# Variants of a minibinder against Burkholderia 8-amino-7-oxononanoate synthase

The surface covered by the binder was a patch of helices and loops on 8-amino-7-oxononanoate synthase from Burkholderia, carrying a mixture of aromatic, aliphatic and acidic side chains. All structures and binding outcomes here came from calculation, not experiment.

The target, possibly a single domain of the enzyme: MPIPSFPIVTMSTTFLSHQDAIQHWLVQRFAQLAEVPAQSIEVERPFADYQLDSAVAVTVSRELSEQLGRDLPITLFWEYPTIAALSAALVQPA

The starting 82-residue minibinder: SMEEEVIREIEAVIREAEDRFSRLKVIEEDRRSFERLIRGIKERLRRAIEEGASAEELAKFLADAELVIGRAFLEAAERAAQ

Structure prediction before any mutation:
């Protein structure tokens, strides 16, 4: 079992929470950018249903890249159509 | 209809992308990433059709699909040149 660049990475090691932290961050950030309550963001709901424009996708991609120290292109939001799928994909095996 | 015309155009763009990508020498990761991207585009198109998207909405979809396809080609081509 289990660590990273999300803001809590300095705490420690583990991380089932690395996937959970990425997922939580994505929920909060999408809610902010889409101007909706965080509670309305469903992690299994396709990104396409939120009608996010490309500027939002670029912003989230850039910010997440900075958090994880990885180059994450906007194509990922089409490759992994939900927050849950994207979060799972971004957790790297050790 | 206008919707059907734009849908056929989207489908043609996808076929061309698949054909052109098949000619690239790419690392396995990029091939799988491209395959996921195409699958994602096809699924979004299917949902848009089911939801009765207008020709204008489908034209925006086409522009968005072309953007992400083009990005994927740039990234794969850069690595294939190595």
């Amino acid at each position: 079992m289990p660590i990273p660049s999300f803001p809590i990475v300095t705490m420690s090691t583990t991380f089932l929470s690395h996937q959970d932290a990425i997922q939580h961050w994505l929920v909060q950030r999408f809610a902010q950018l889409a101007e909706v309550p965080a509670q309305s963001i469903e992690v299994e709901r396709p990104f396409a249903d939120y009608q996010l424009d490309s500027a939002v996708a670029v912003t989230v991609s850039r910010e997440l890249s900075e958090q994880l120290g990885r180059d994450l292109p906007i194509t990922l939001f089409w490759e992994y159509p939900t927050i849950a799928a994207l979060s799972a994909a971004l957790v790297q095996p050790a | 209809s206008m919707e059907e015309e734009v849908i056929r155009e989207i489908e043609a763009v996808i076929r061309e992308a698949e054909d052109r990508f098949s000619r690239l020498k790419v690392i396995e990761e990029d091939r799988r990433s491209f395959e996921r991207l195409i699958r994602g585009i096809k699924e979004r198109l299917r949902r848009a059709i089911e939801e009765g998207a207008s020709a204008e909405e489908l034209a925006k979809f086409l522009a968005d699909a072309e953007l992400v396809i083009g990005r994927a080609f740039l990234e794969a081509a850069e690595r294939a040149a190595q």

The binder met the target with its second and third helices. Every edit was made to the binder, and each mutant was built on and compared with the reference, meaning the best design so far.

Mutant 1. Leu37 to Gln changed a helix 2 residue that lay against the target's Thr75, Trp78 and Glu79. Predicted affinity was much lower, and no reliable bound structure emerged. A polar amide probably suited the tryptophan's neighborhood less well than a hydrocarbon.

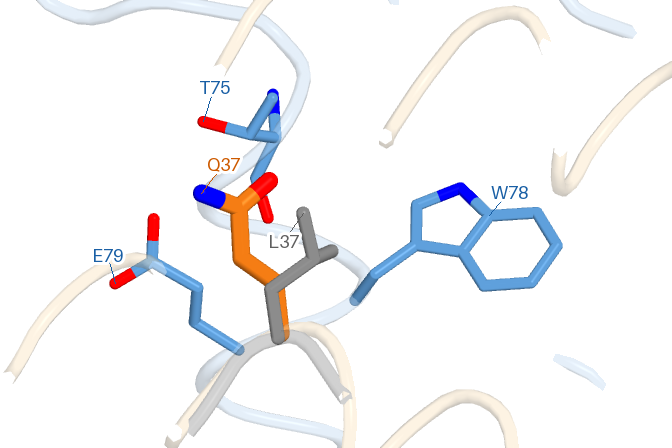
Leu37 to Gln is overlaid on the reference pose, with the old side chain gray, the new one orange, and target Thr75, Trp78 and Glu79 blue. Here and below, any dashes link polar atoms that lie close in one sampled model; a bond that most other predictions lack is treated as absent in the text.

Mutant 2. Leu67 to Asn and Val68 to Ala came together in helix 3, where the leucine grazed target Ile74 and the valine rested on target Trp78. The calculation strongly disfavored the pair and could not place the binder with confidence. Both edits removed nonpolar surface, so either could have been responsible.

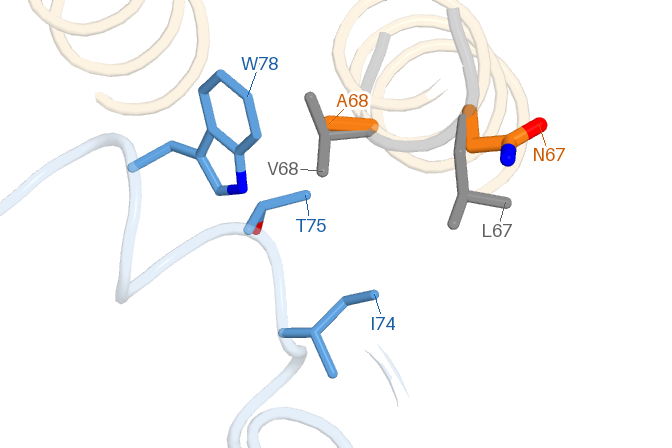
Leu67 to Asn and Val68 to Ala are overlaid on the reference pose near target Ile74, Thr75 and Trp78.

Mutant 3. Arg71 to His replaced a helix 3 residue that leaned on target Thr75. This was a much better predicted binder and became the reference. The histidine settled against target Ile74, while binder Phe61 lost contact with target Trp78. A compact, largely neutral ring may have suited this nonpolar spot better than a long, charged chain.

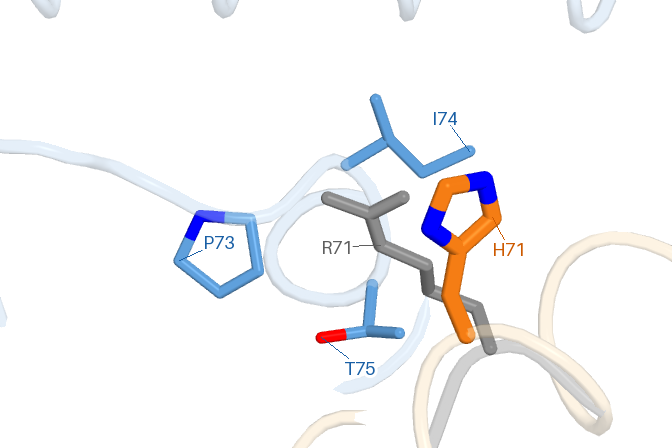
Arg71 to His is shown with target Pro73, Ile74 and Thr75.

Mutant 4. Ser33 to Glu, in helix 2, accompanied Val68 to Ala. The serine had hydrogen-bonded to target Glu79, and the valine had touched target Ile74 and Trp78. The edits were expected to hurt badly, and the binding position was uncertain. Repulsion between glutamates and lost packing were both plausible causes.

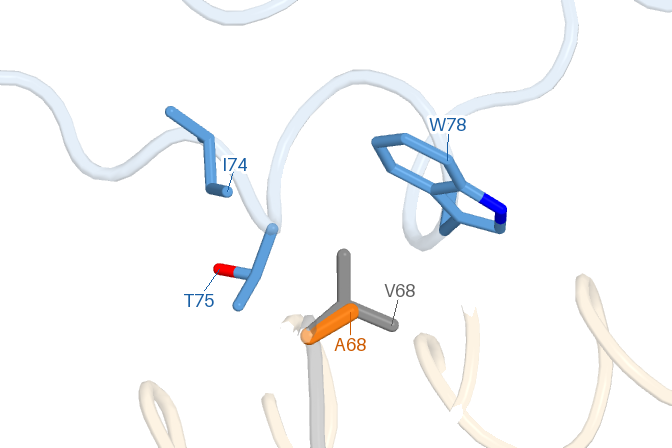
Val68 to Ala is overlaid on the reference pose beside target Ile74, Thr75 and Trp78.

Mutant 5. Glu57 to Arg and Phe61 to Leu altered two helix 3 residues with no consistent target contact. Together they were predicted to strengthen binding, and both were carried forward. Arg57 reached target Gln51, Leu61 still had no steady partner, and binder Arg44 gained a hydrogen bond to the backbone of target Leu52. Positive charge near an acidic surface may have helped, though neither edit was tested alone.

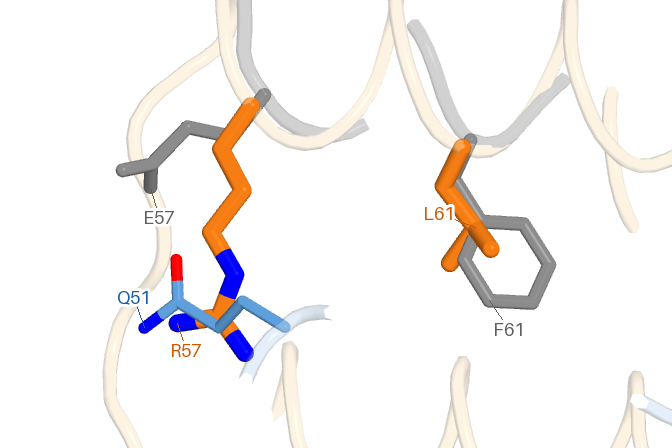
Glu57 to Arg and Phe61 to Leu are shown with target Gln51.

Mutant 6. Arg44 to Val was paired with Val68 to Leu. From helix 2, the arginine had lain against target Ala48 and Trp78 and hydrogen-bonded to the backbone of target Leu52 and Phe77; Val68 had met target Ile74 and Trp78. The result was a far poorer predicted binder, with no dependable pose. Valine could not supply those hydrogen bonds, and leucine may have crowded its site.

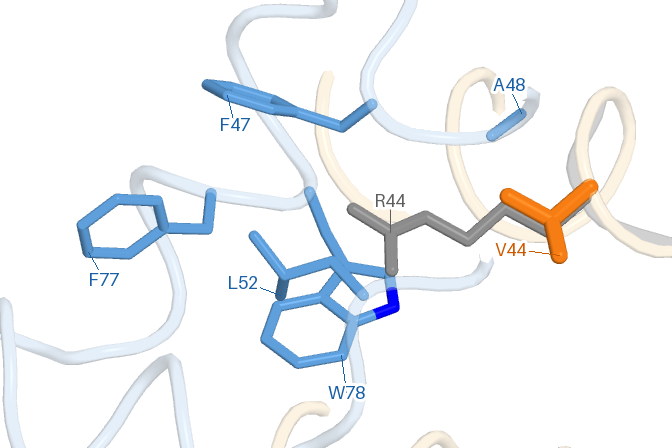
Arg44 to Val is overlaid on the reference pose among target Ala48, Leu52, Phe77 and Trp78.

Mutant 7. Asp64 to Leu and Leu67 to Phe both fell in helix 3. The aspartate had hydrogen-bonded to target Ser54 and touched target Trp78, while Leu67 had rested on target Ile74. Predicted affinity was far lower, and the complex could not be modelled convincingly. A lost hydrogen bond or excess bulk might explain it.

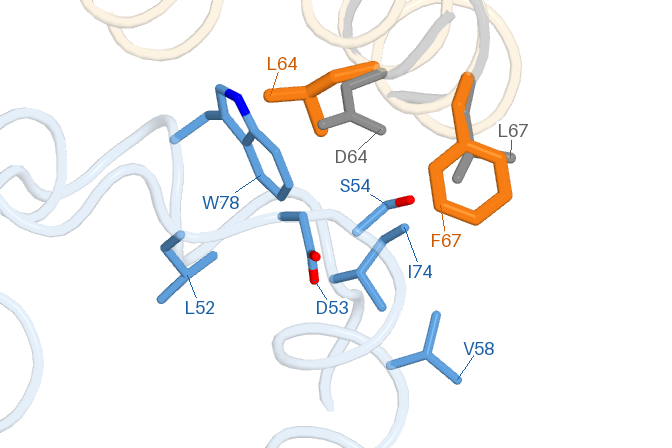
Asp64 to Leu and Leu67 to Phe are overlaid on the reference pose near target Ser54, Ile74 and Trp78.

Mutant 8. Arg36 to Glu reversed the charge of a helix 2 residue that formed a salt bridge with target Glu79 and a hydrogen bond with target Tyr80. It was predicted to weaken binding greatly. No trustworthy pose remained, presumably because attraction had become repulsion.

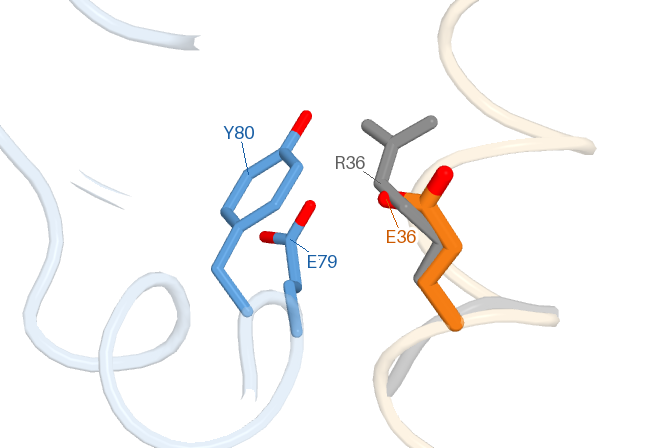
Arg36 to Glu is overlaid on the reference pose beside target Glu79 and Tyr80.

Mutant 9. Gly40 to Trp added a large ring where helix 2 only brushed target Trp78. It was heavily disfavored by the calculation, which found no clear binding arrangement. Having no side chain, glycine had probably left room for the target's tryptophan.

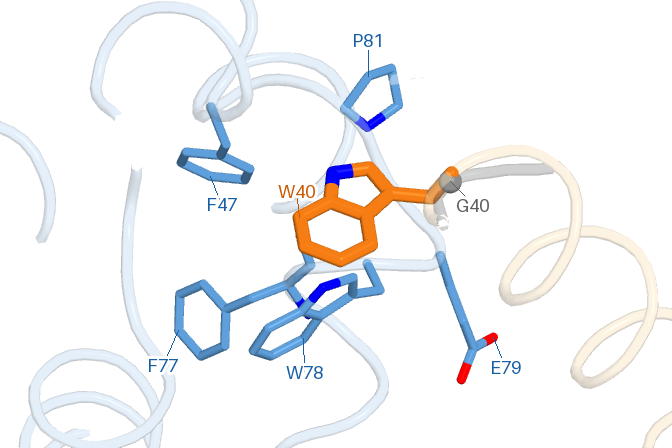
Gly40 to Trp is overlaid on the reference pose near target Phe77, Trp78 and Glu79.

Mutant 10. Arg36 to Tyr put an aromatic ring in place of the partner of target Glu79 and Tyr80. This made a much poorer predicted binder, whose placement was unresolved. Since a neutral replacement fared badly, as the acidic one had, the salt bridge itself likely mattered.

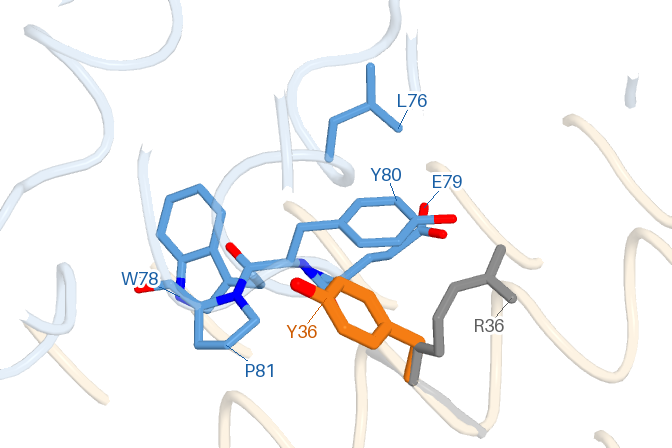
Arg36 to Tyr is overlaid on the reference pose near target Trp78, Glu79 and Tyr80.

Mutant 11. Ala72 to Pro changed a helix 3 residue in faint contact with target Thr75. The edit was expected to hurt severely and gave no reliable complex. Proline lacks the backbone hydrogen-bond donor that a helix uses, so it probably distorted the binder.

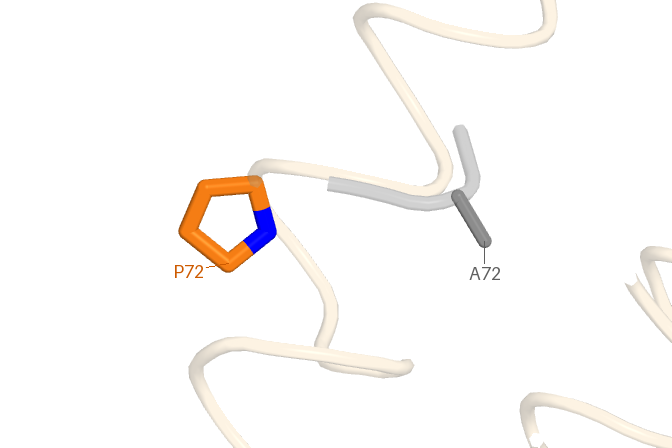
Ala72 to Pro is overlaid on the reference pose, with no target residue near enough to draw.

Mutant 12. Glu51 to Arg, in helix 2, came with Glu75 to Arg, in helix 3. The first glutamate had sat near target Asp49, and the second had skimmed target Pro73. Predicted affinity was higher, and this became the reference. Arg51 formed a salt bridge with target Asp49; Arg75 formed one with target Asp71, hydrogen-bonded to its backbone and lay against target Pro73. Matching charges apparently outweighed losses elsewhere, including binder Arg44's bond to target Leu52, although each edit's share was unknown.

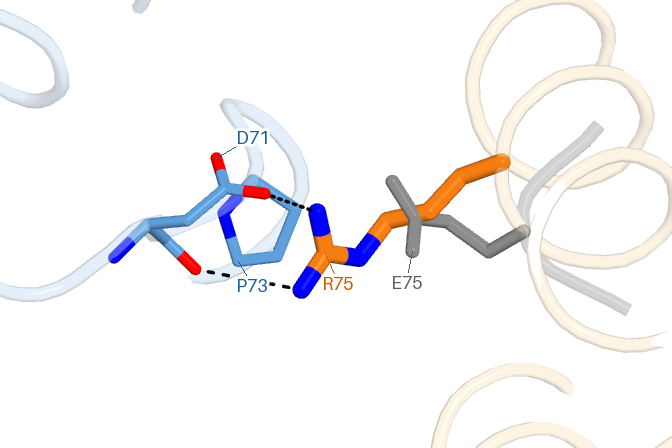
Glu75 to Arg is shown with target Asp71 and Pro73.

Mutant 13. Ser33 to Glu was combined with Ala48 to Leu in the binder's helix 2. The serine had hydrogen-bonded to target Glu79, while the alanine had no regular target partner. The pair was predicted to weaken binding sharply, leaving the pose in doubt. As in mutant 4, an acid facing target Glu79 was a suspect, but it was never isolated.

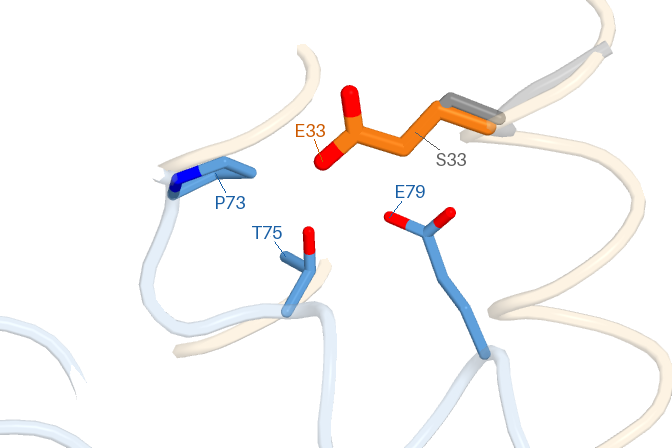
Ser33 to Glu is overlaid on the reference pose near target Pro73, Thr75 and Glu79.

Mutant 14. Ser33 to Asn and Arg51 to Met replaced a hydrogen-bond partner of target Glu79 and a salt-bridge partner of target Asp49. The calculation disfavored them. Asn33 touched the glutamate without a hydrogen bond, and Met51 scarcely reached the aspartate. New contacts, including a salt bridge from binder Lys60 to target Asp53, seemingly did not compensate.

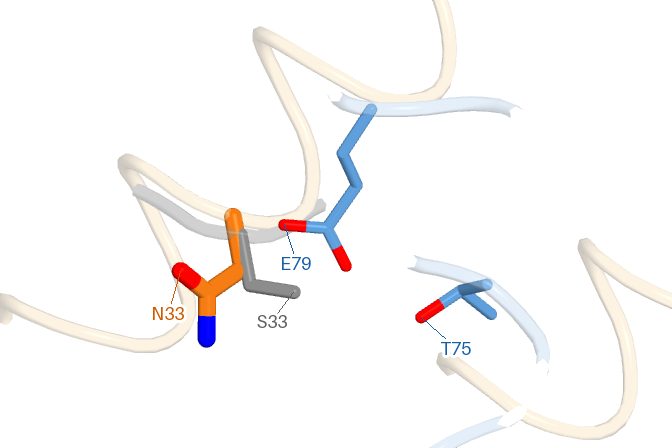
Ser33 to Asn is shown with target Thr75 and Glu79.

Mutant 15. Ser33 to Leu and Arg51 to Asn changed the same partners of target Glu79 and Asp49. Here predicted affinity was much lower. Leu33 pressed against target Glu79 and Tyr80, binder Arg36 lost its salt bridge and hydrogen bond to them, and Asn51 merely grazed target Gln51. The missing polar links probably cost more than some added helix 3 packing returned.

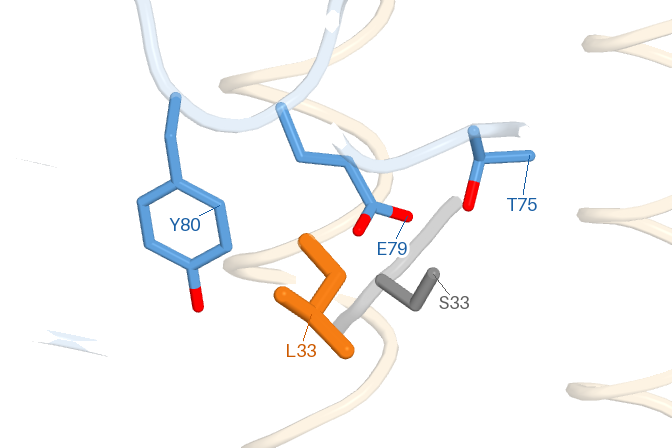
Ser33 to Leu is shown with target Thr75, Glu79 and Tyr80.

Mutant 16. Leu61 to Tyr and Ala72 to Gly altered helix 3, where the leucine had no lasting target contact and the alanine lightly touched target Thr75. Predicted affinity was essentially unchanged, and the reference stayed. Both new residues remained peripheral. Binder Arg75 lost its bonds to target Asp71, perhaps offset by new hydrogen bonds from binder Arg44, Arg51 and Asp64 to the target's backbone.

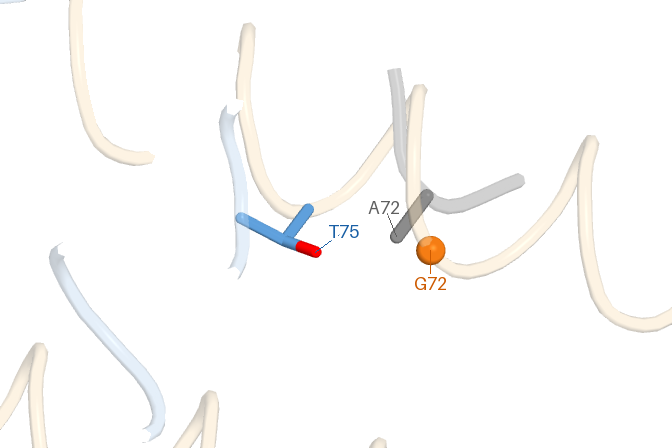
Ala72 to Gly is shown with target Thr75.

Mutant 17. Arg44 to Leu replaced the side chain that lay across target Ala48 and Trp78 and hydrogen-bonded to the backbone of target Phe77. It was strongly disfavored by the calculation. Leucine kept both packing partners but not the hydrogen bond, and binder Arg57 lost its bond to target Gln51. Consistent with the valine of mutant 6, packing alone seemed insufficient here.

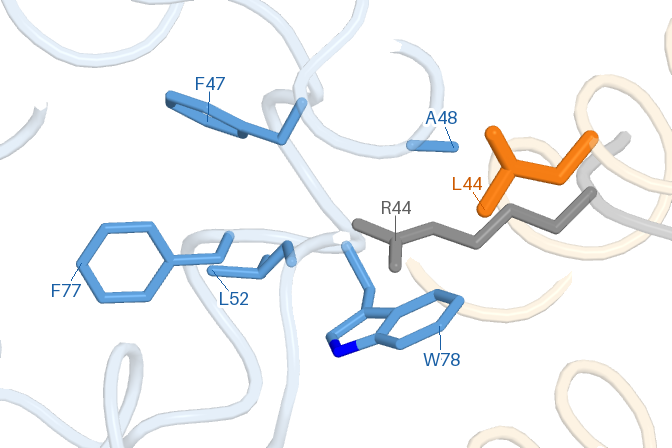
Arg44 to Leu is shown with target Ala48, Phe77 and Trp78.

The best design overall was mutant 12, a far better predicted binder than the start, with a confidently modelled interface. It carried Glu51 to Arg, Glu57 to Arg, Phe61 to Leu, Arg71 to His and Glu75 to Arg.

Its sequence: SMEEEVIREIEAVIREAEDRFSRLKVIEEDRRSFERLIRGIKERLRRAIERGASAERLAKLLADAELVIGHAFLRAAERAAQ

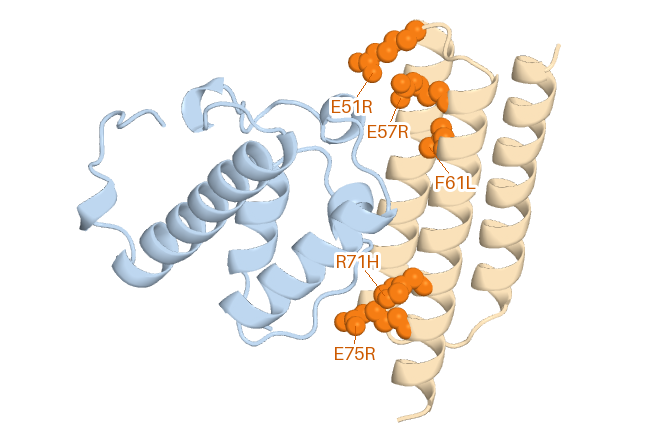
The final complex is shown with the target pale blue, the binder pale orange, and side chains that differ from the start as orange spheres.

What, then, did this target want from a binder? The predictions favored a snug surround for target Trp78: nonpolar Leu37, tiny Gly40, and Arg44, which both packed there and reached the target's backbone. Binder Val68 and Asp64 appeared to belong to that group, though they were edited only in pairs. Beside target Pro73 and Ile74, histidine was preferred to arginine at binder position 71.

Around that center, the predictions favored positive charge facing the target's acids: binder Arg36 at Glu79, Arg51 alongside the unedited Arg47 at Asp49, and Arg75 at Asp71. A small hydrogen-bonding serine seemed best at binder position 33, again on paired evidence, while position 61 appeared tolerant. They argued against polarity at 37, a bulky ring at 40, proline within helix 3, and giving up the arginine at 36 or 44.